Target, a Gcp-like domain-containing protein from Candidatus Babeliales: MSYIITIQYPYQYLEVSIACNSITLETVVVPKIQAVGLIIPTLAQLLTNHGLILSDIACIGINTGPGPFNTLRAIIATANGISFAQKTPLIDCNGLELLLQENKQEHQVAILDAFGNDVYFAIKSSGQQGYTSICNLVEMLNNTYKNQSLLFVGNGSVKHQLYISQKFAGNAHIDQELLFASSTALLNQTYKKYRENNTATEIFPLYFQSPVTKS

Starting design, a 63-residue minibinder: MKKFKWEPVEDDDGNVLVVIASEKKSVLAYSKKDDNTISVYNLKGELVKTVKNPEEVEEVLKE

A model of the two together, with the target as the first chain:
Amino acid sequence: MSYIITIQYPYQYLEVSIACNSITLETVVVPKIQAVGLIIPTLAQLLTNHGLILSDIACIGINTGPGPFNTLRAIIATANGISFAQKTPLIDCNGLELLLQENKQEHQVAILDAFGNDVYFAIKSSGQQGYTSICNLVEMLNNTYKNQSLLFVGNGSVKHQLYISQKFAGNAHIDQELLFASSTALLNQTYKKYRENNTATEIFPLYFQSPVTKS
Amino acid sequence: MKKFKWEPVEDDDGNVLVVIASEKKSVLAYSKKDDNTISVYNLKGELVKTVKNPEEVEEVLKE
């Protein structure tokens, strides 16, 4: 029996969950304005609600992004501090990979908002991930998926859906509901990595190399 | 005494977090808002002190 904490930041709120093995017991959300200041009190309340203390926690799983980089740094710094003090194992999970695991199709692309016309992306069939403009991403997808169906997931897919529908040279299926990795997906990957002893004592925000060329 | 390397982290809304921990003591995490106050919490989530600058947080670690 392993009690697990998971933490992620779906752009507008902090999400903290407590689970037993792969089964969620409770999830709390905190609005972004309060998120950084309330990480520790929220964690403490979750533990108390279930009769637990921090030493009962087998590991902490964290969606390390990509996403709002500064807020992710704050969340990750807090988790690193807990691990330093308590020796709690940490597990990092790639938010784009979590999105791609929600559906079985091989022809998927996950797109998370990088603000403005920029996106973070992952292409399931090739494993390619990165940071680029939506224009460049659609050009890349056209080179691979011309005249094919492609499932688009993630909040960036919805944000740019008109552009994708107009410029993708295949059949775009844009998932209106799968905006960010579910707490279940994060928990399942956390538990899997925990069982594999794939843990760390310090983790870092997922960072993609910045595109420097503007053509 | 080993300490967790701390660095002020500003989030996307301008709130500042400073995380300070040592091998001997609990993790301290706090937020700073425009009022120049820093809330210091222990690992139980309890507010143990309110201070005005990060240097004062280190005194909590000495207990």

The site is mostly helical and largely nonpolar, and the binder lays a β-sheet across it. In the middle, binder V9, L17 and V19 cover target V36, R73, A74 and A77. Binder F4 and A21 rest against target F84, while binder L43 meets target L54 and Q86. At a polar edge, binder D12 hydrogen-bonds to target N70 and T71.

All structures and effects on binding described here are computed predictions, not laboratory measurements. Each variant is made from the incumbent, the best design so far, and compared with it.

## Variant 1

The edits are S22K, in strand 2, and K24G, in the following loop. Binder S22 grazes target F84 and A85, and K24 has no stable contact. The modelled interaction is essentially unchanged, so the starting design remains the incumbent. K22 keeps the same light contacts, and G24 forms a backbone hydrogen bond with target A85 that brings no evident gain.

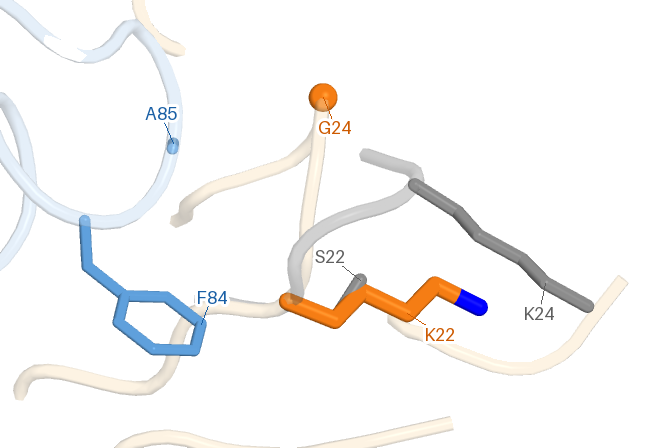
S22K and K24G beside target F84 and A85, with old side chains gray, new ones orange and target residues blue. The close-ups each come from a single predicted structure, whose polar contacts are dashed; the description keeps to bonds found in a majority of the models.

## Variant 2

This variant combines D11E, K33R, L43R and K44I. Binder D11 lies against target V36, and L43 against target L54 and Q86. Binder K44 brushes target A44, while K33 has no lasting contact. The set is expected to hurt and is dropped. The binder can no longer be placed reliably. Putting a charged arginine beside target L54 is a plausible cost, but that edit is not isolated.

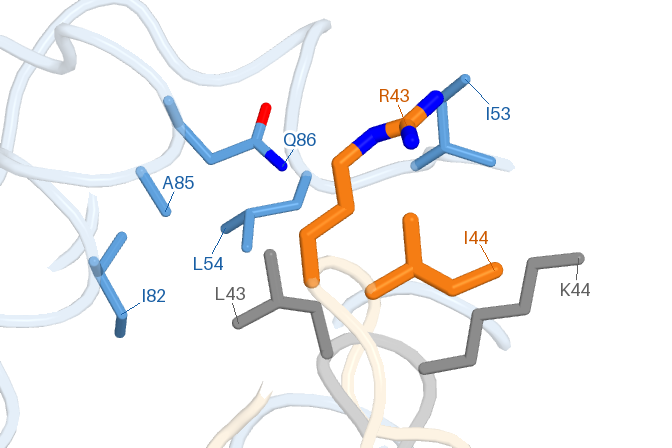
L43R and K44I with target I53, L54, I82, A85 and Q86.

## Variant 3

F4Y and D13Q alter loop residues. Binder F4 sits against target F84, and D13 just reaches target K32 and I33. The pair is computed to be neutral, and the incumbent stays. Y4 retains the aromatic contact and adds a hydrogen bond to target E202, while Q13 settles more closely on target K32 and I33. These additions may be too exposed to water to matter.

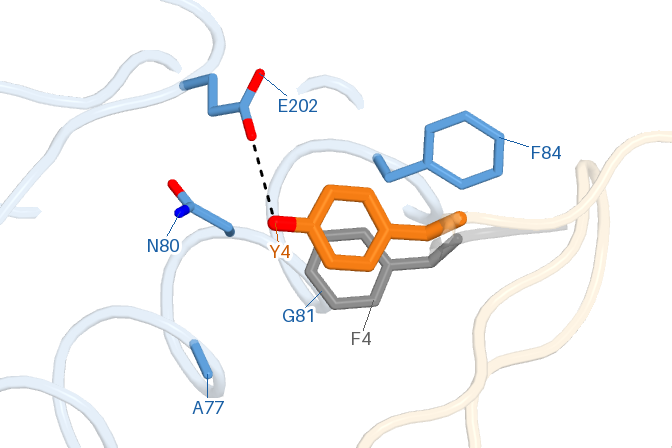
F4Y with target A77, N80, G81, F84 and E202.

## Variant 4

D12Y replaces the loop aspartate that hydrogen-bonds to target N70 and T71, and K33H changes a loop residue with no regular target partner. The modelled interaction gets weaker, and neither edit is kept. No dependable pose emerges. A bulky ring may fit poorly where the short carboxylate sat, although K33H could also contribute.

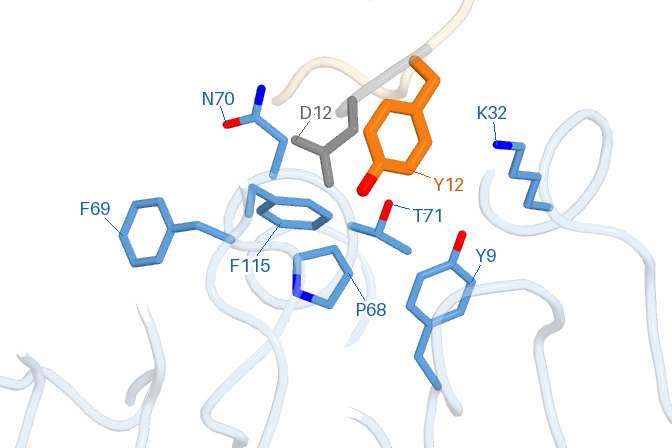
D12Y among target K32, P68, F69, N70 and T71.

## Variant 5

The edits are K2L, E7D, A29I and K33H. Of the old binder residues, only E7 in strand 1 reaches the target, lightly, at R73. The combination is computed to be unfavorable and is discarded. Its placement is uncertain, so contacts cannot explain the result. K33H recurs from variant 4, again with other edits that obscure its effect.

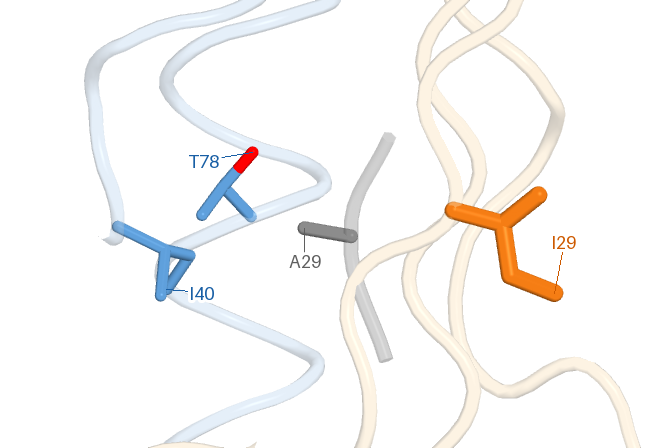
A29I overlaid on the earlier design's pose, with target I40 and T78.

## Variant 6

D12E comes with S26L and V27Y in strand 3. Binder D12 hydrogen-bonds to target N70 and T71, S26 skims target A85, and V27 makes no consistent contact. Predicted binding is about level, leaving the incumbent in place. L26 now nestles against target G81 and I82, but E12 loses the hydrogen bonds and binder Y41 comes off target P41. The gains and losses may cancel.

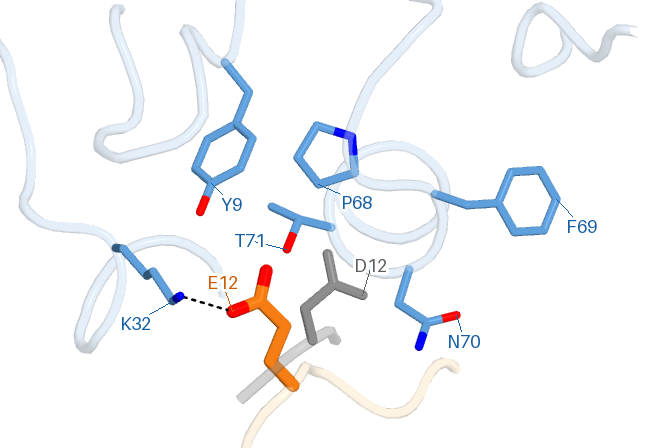
D12E among target K32, P68, F69, N70 and T71.

## Variant 7

W6V, S22K and S26A fall in strands 1, 2 and 3. Binder W6 has no stable target contact, S22 grazes target F84 and A85, and S26 also grazes A85. The modelled interaction gets much stronger, and this becomes the incumbent.

V6 packs against target A77, while K22 and A26 make only light contact. Binder D12 gains packing with target P68 and N70 and a hydrogen bond to the backbone of target T71. Perhaps exchanging a bulky tryptophan for a small, strand-favoring valine lets the sheet seat better. S22K showed no benefit in variant 1, which points toward W6V or S26A without separating them.

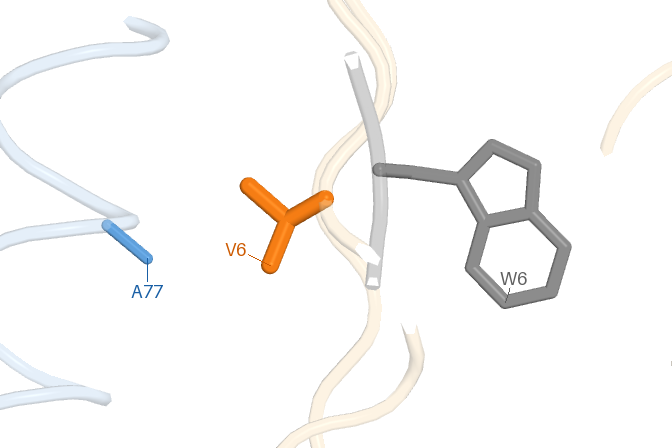
W6V beside target A77.

## Variant 8

L28V and Y30F both lie in strand 3. Binder L28 contacts target I40 and T78, and Y30 covers target V36 and G37. The pair is expected to help and is carried forward. V28 keeps the contact with target I40, and F30 covers the same residues as the tyrosine did. A ring without a hydroxyl may suit this nonpolar patch, and valine may steady the strand.

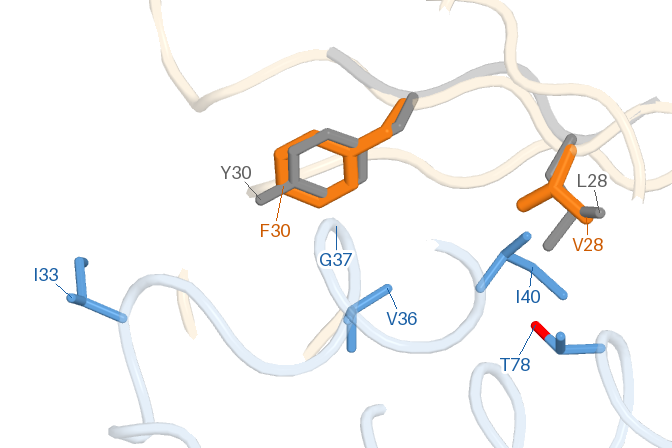
Y30F and L28V with target I33, V36, G37, I40 and T78.

## Variant 9

E10H and K25F change strand residues at the margins, where binder E10 brushes target N70 and K25 brushes target A85. The result is computed to be strongly unfavorable, and the incumbent stands. H10 and F25 make the same faint contacts as before, so the contacts leave this large loss unexplained.

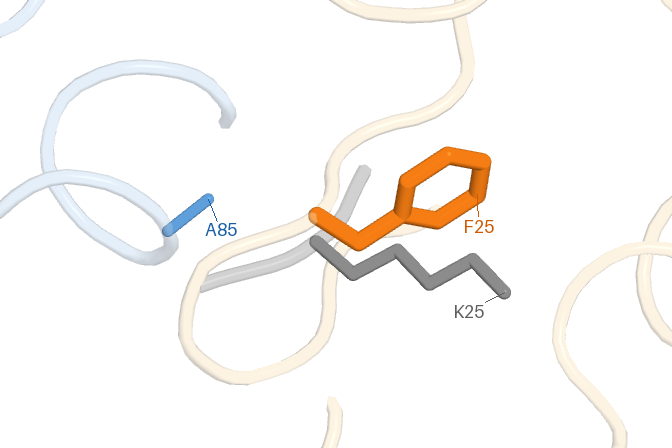
K25F beside target A85.

## Variant 10

F4Y is paired with E10P. In the incumbent, binder F4 lies across target N80, G81 and F84, and E10 just reaches target N70. The edits are expected to make little difference and are not kept. Both new residues reproduce the old contacts. As in variant 3, the extra hydroxyl at position 4 seems tolerated without being useful.

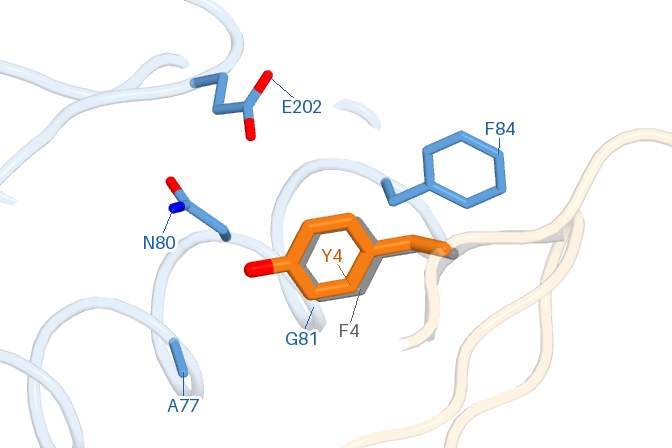
F4Y with target A77, N80, G81, F84 and E202.

## Variant 11

The loop edits are F4L, K24D and L43F. Binder F4 covers target N80, G81 and F84, and L43 meets target L54 and Q86. Binder K24 by now shares a backbone hydrogen bond with target A85. The modelled interaction gets much weaker, and the variant is set aside.

L4 holds only target F84, D24 loses the backbone bond, and binder A21 comes away from target G81. F43 lies instead against target I40, G81, I82 and A85. Its ring may wedge the sheet away from the helix, though the other losses could matter as much.

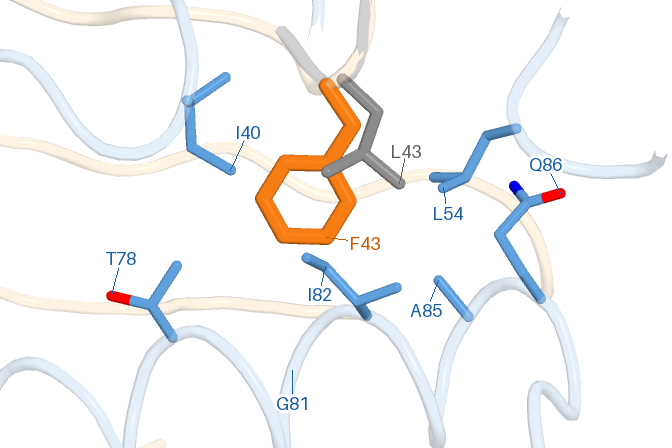
L43F among target I40, L54, G81, I82, A85 and Q86.

## Variant 12

This variant carries F4Y, K5F and N53E. Binder F4 occupies the patch formed by target N80, G81 and F84, while K5 and N53 have no steady partners on the target. The set is computed to be favorable and becomes the incumbent.

F5, in strand 1, takes over the patch, leaving Y4 in light contact with target F84. Binder K2 gains packing on F84, and binder E7 gains a salt bridge to target R73 and packing on target A77. Binder V6, D11 and D12 lose their packing on target A77, T71 and P68, respectively. Since earlier variants with F4Y were neutral, K5F is the likeliest cause. Target G81 has no side chain, which probably leaves room for a ring to lie flat on the helix.

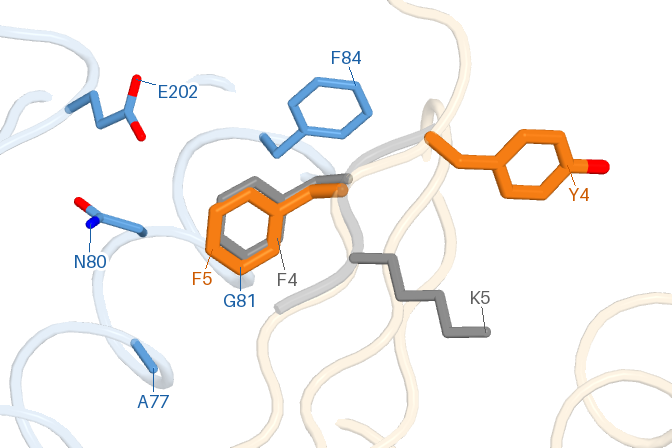
F4Y and K5F with target A77, N80, G81, F84 and E202.

## Variant 13

The edits are K22V, K24Q, N42L and G45Q. Binder K22 grazes target F84 and A85, and K24 bonds to A85 backbone to backbone. Binder N42 skims target I40, and G45 skims target I40, P41 and A44. The changes are expected to hurt badly and are dropped. The prediction gives no trustworthy pose. Position 45 may lack room for glutamine, or its loop may need glycine's flexibility, but the other edits remain suspects.

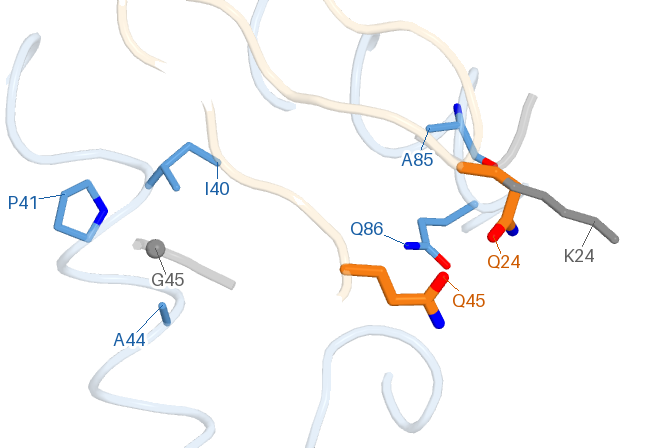
G45Q and K24Q overlaid on the earlier design's pose, with target I40, P41, A44, A85 and Q86.

## Variant 14

K2R, K24G, Y41K and K44Q come together. Binder K2 rests on target F84, and K24 makes the backbone bond to target A85. Binder Y41 lies on target P41, and K44 brushes target A44. The modelled interaction gets stronger, and all the edits pass into the incumbent.

R2 stays on target F84 and adds a salt bridge to target E202. Arginine's flat, charged end suits an aromatic ring with a carboxylate nearby, so it may explain the gain, though it is not tested alone. G24 preserves the backbone bond, K41 only grazes target G37 and P41, and Q44 remains peripheral.

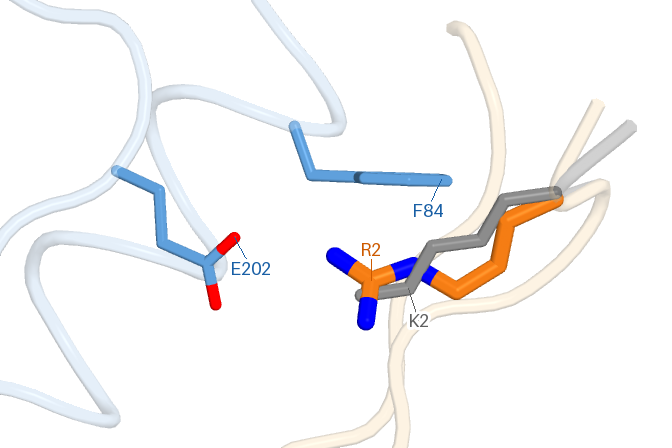
K2R with target F84 and E202.

## Variant 15

The edits are R2I, F5L, D11K and F30M. Binder R2 engages target F84 and E202, and F5 covers target N80, G81 and F84. Binder D11 lightly contacts target V36 and N70, and F30 sits on target V36 and G37. The set is computed to be highly unfavorable and is rejected. No well-defined pose remains. Removing both rings along with the salt-bridging arginine probably strips away too much, though the cost cannot be divided among the edits.

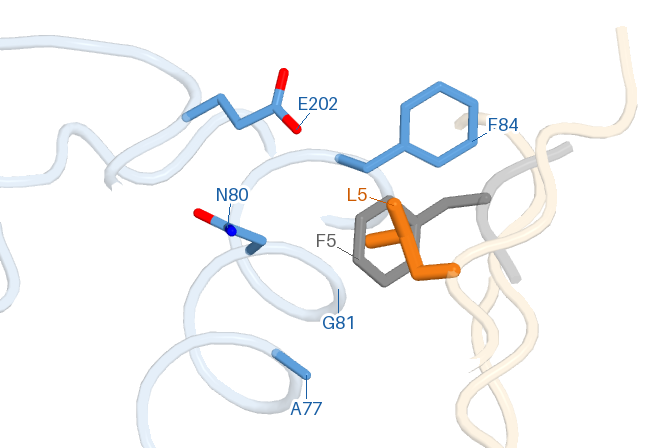
F5L with target A77, N80, G81, F84 and E202.

## Variant 16

This variant combines P8Y, A21D, K22P and Q44K. The backbone of binder P8 hydrogen-bonds to target R73, and A21 fits against target G81 and F84. Binder K22 grazes target F84 and A85, and Q44 grazes target A44. The modelled interaction gets far weaker, so the incumbent is retained. The binder has no reliable placement. A21D would put a charge against a nonpolar surface, and K22P removes a backbone hydrogen-bond donor within strand 2, so either could be responsible.

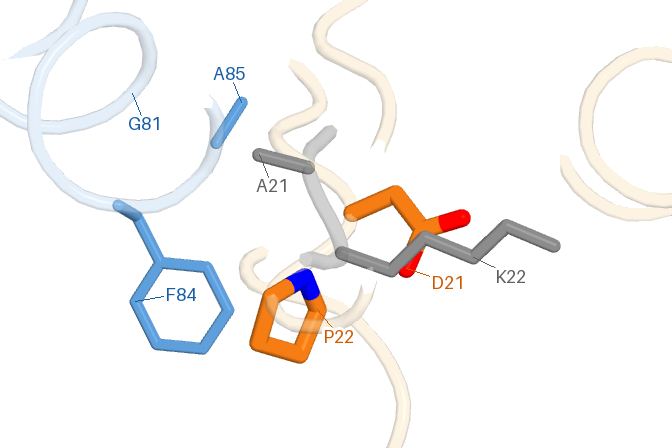
A21D and K22P overlaid on the earlier design's pose, with target G81, F84 and A85.

## Variant 17

The edits are P8E, D13E and G45A. Binder P8 bonds through its backbone to target R73, D13 just reaches target K32, and G45 skims target I40, P41 and A44. Together they are expected to hurt greatly, and none is kept.

E13 forms a salt bridge with target K32, and binder D12 gains contacts with target N70 and T71. However, E8 loses the backbone bond and A45 has no lasting target contact. The proline and glycine may maintain backbone shapes worth more than the added polar contacts.

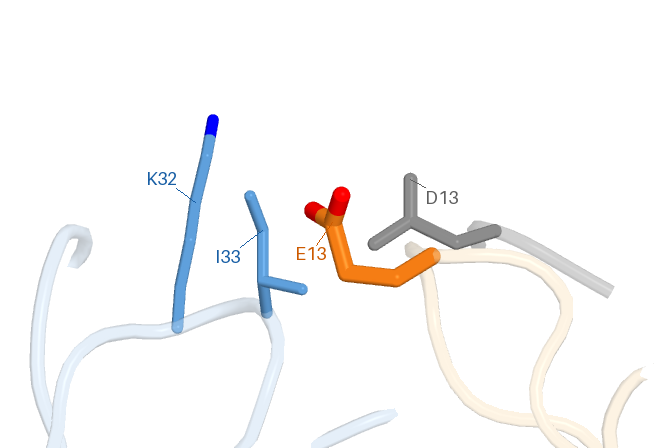
D13E with target K32 and I33.

## Variant 18

D13E, E23P and N36D all fall in loops. Binder D13 brushes target K32, E23 brushes target F84 and A85, and N36 has no regular contact. Computed binding hardly moves, and the incumbent stays. E13 lightly touches target K32 and I33 without a salt bridge, P23 keeps the old faint contacts, and D36 gains none. These positions seem peripheral enough to absorb the changes.

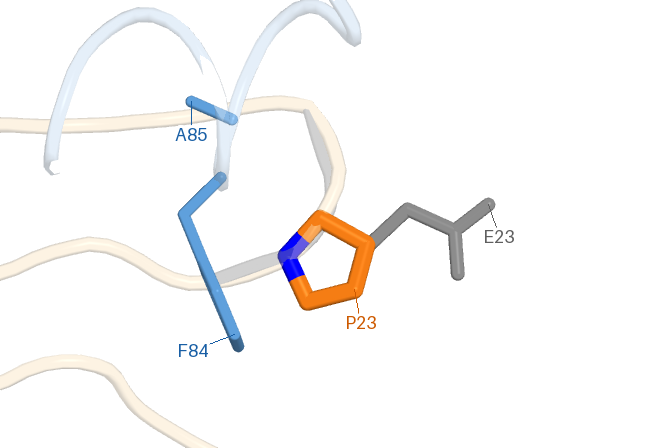
E23P with target F84 and A85.

## What the predictions favor

The best design overall is variant 14, which is predicted to bind far better than the start. It carries K2R, F4Y, K5F, W6V, S22K, K24G, S26A, L28V, Y30F, Y41K, K44Q and N53E.

Final sequence: MRKYFVEPVEDDDGNVLVVIAKEGKAVVAFSKKDDNTISVKNLQGELVKTVKEPEEVEEVLKE

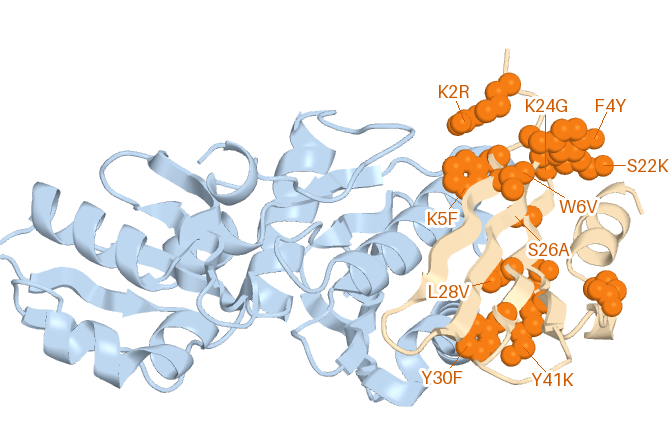
The whole final complex, with the target pale blue, the binder pale orange and side chains that differ from the start as orange spheres.

The predictions favor a sheet that presents compact nonpolar side chains to the target helices. Binder V9, L17 and V19, none of them varied, cover the surface around target V36, A74, A77 and T78. Binder A21 fits against target G81 and F84, V28 against target I40, and L43 against target L54 and I82. Aromatic rings flank this core, with binder F5 over target N80, G81 and F84, and binder F30 over target V36 and G37. The largest predicted gain includes smaller side chains at binder positions 6 and 26.

At the rim, the favored design pairs binder R2 with target E202, binder E7 with target R73, and binder D12 with target N70. Backbone hydrogen bonds join binder P8 to target R73 and binder position 24, as lysine or glycine, to target A85.

The cautions are inferred from combined edits. The predictions disfavor charge at binder position 21, arginine or phenylalanine at 43, tyrosine at 12, leucine in place of the ring over target G81, and replacement of binder P8 or G45. Extra polar contacts at the edge do not reliably improve predicted binding, and appear most useful when the nonpolar core and backbone bonds stay intact.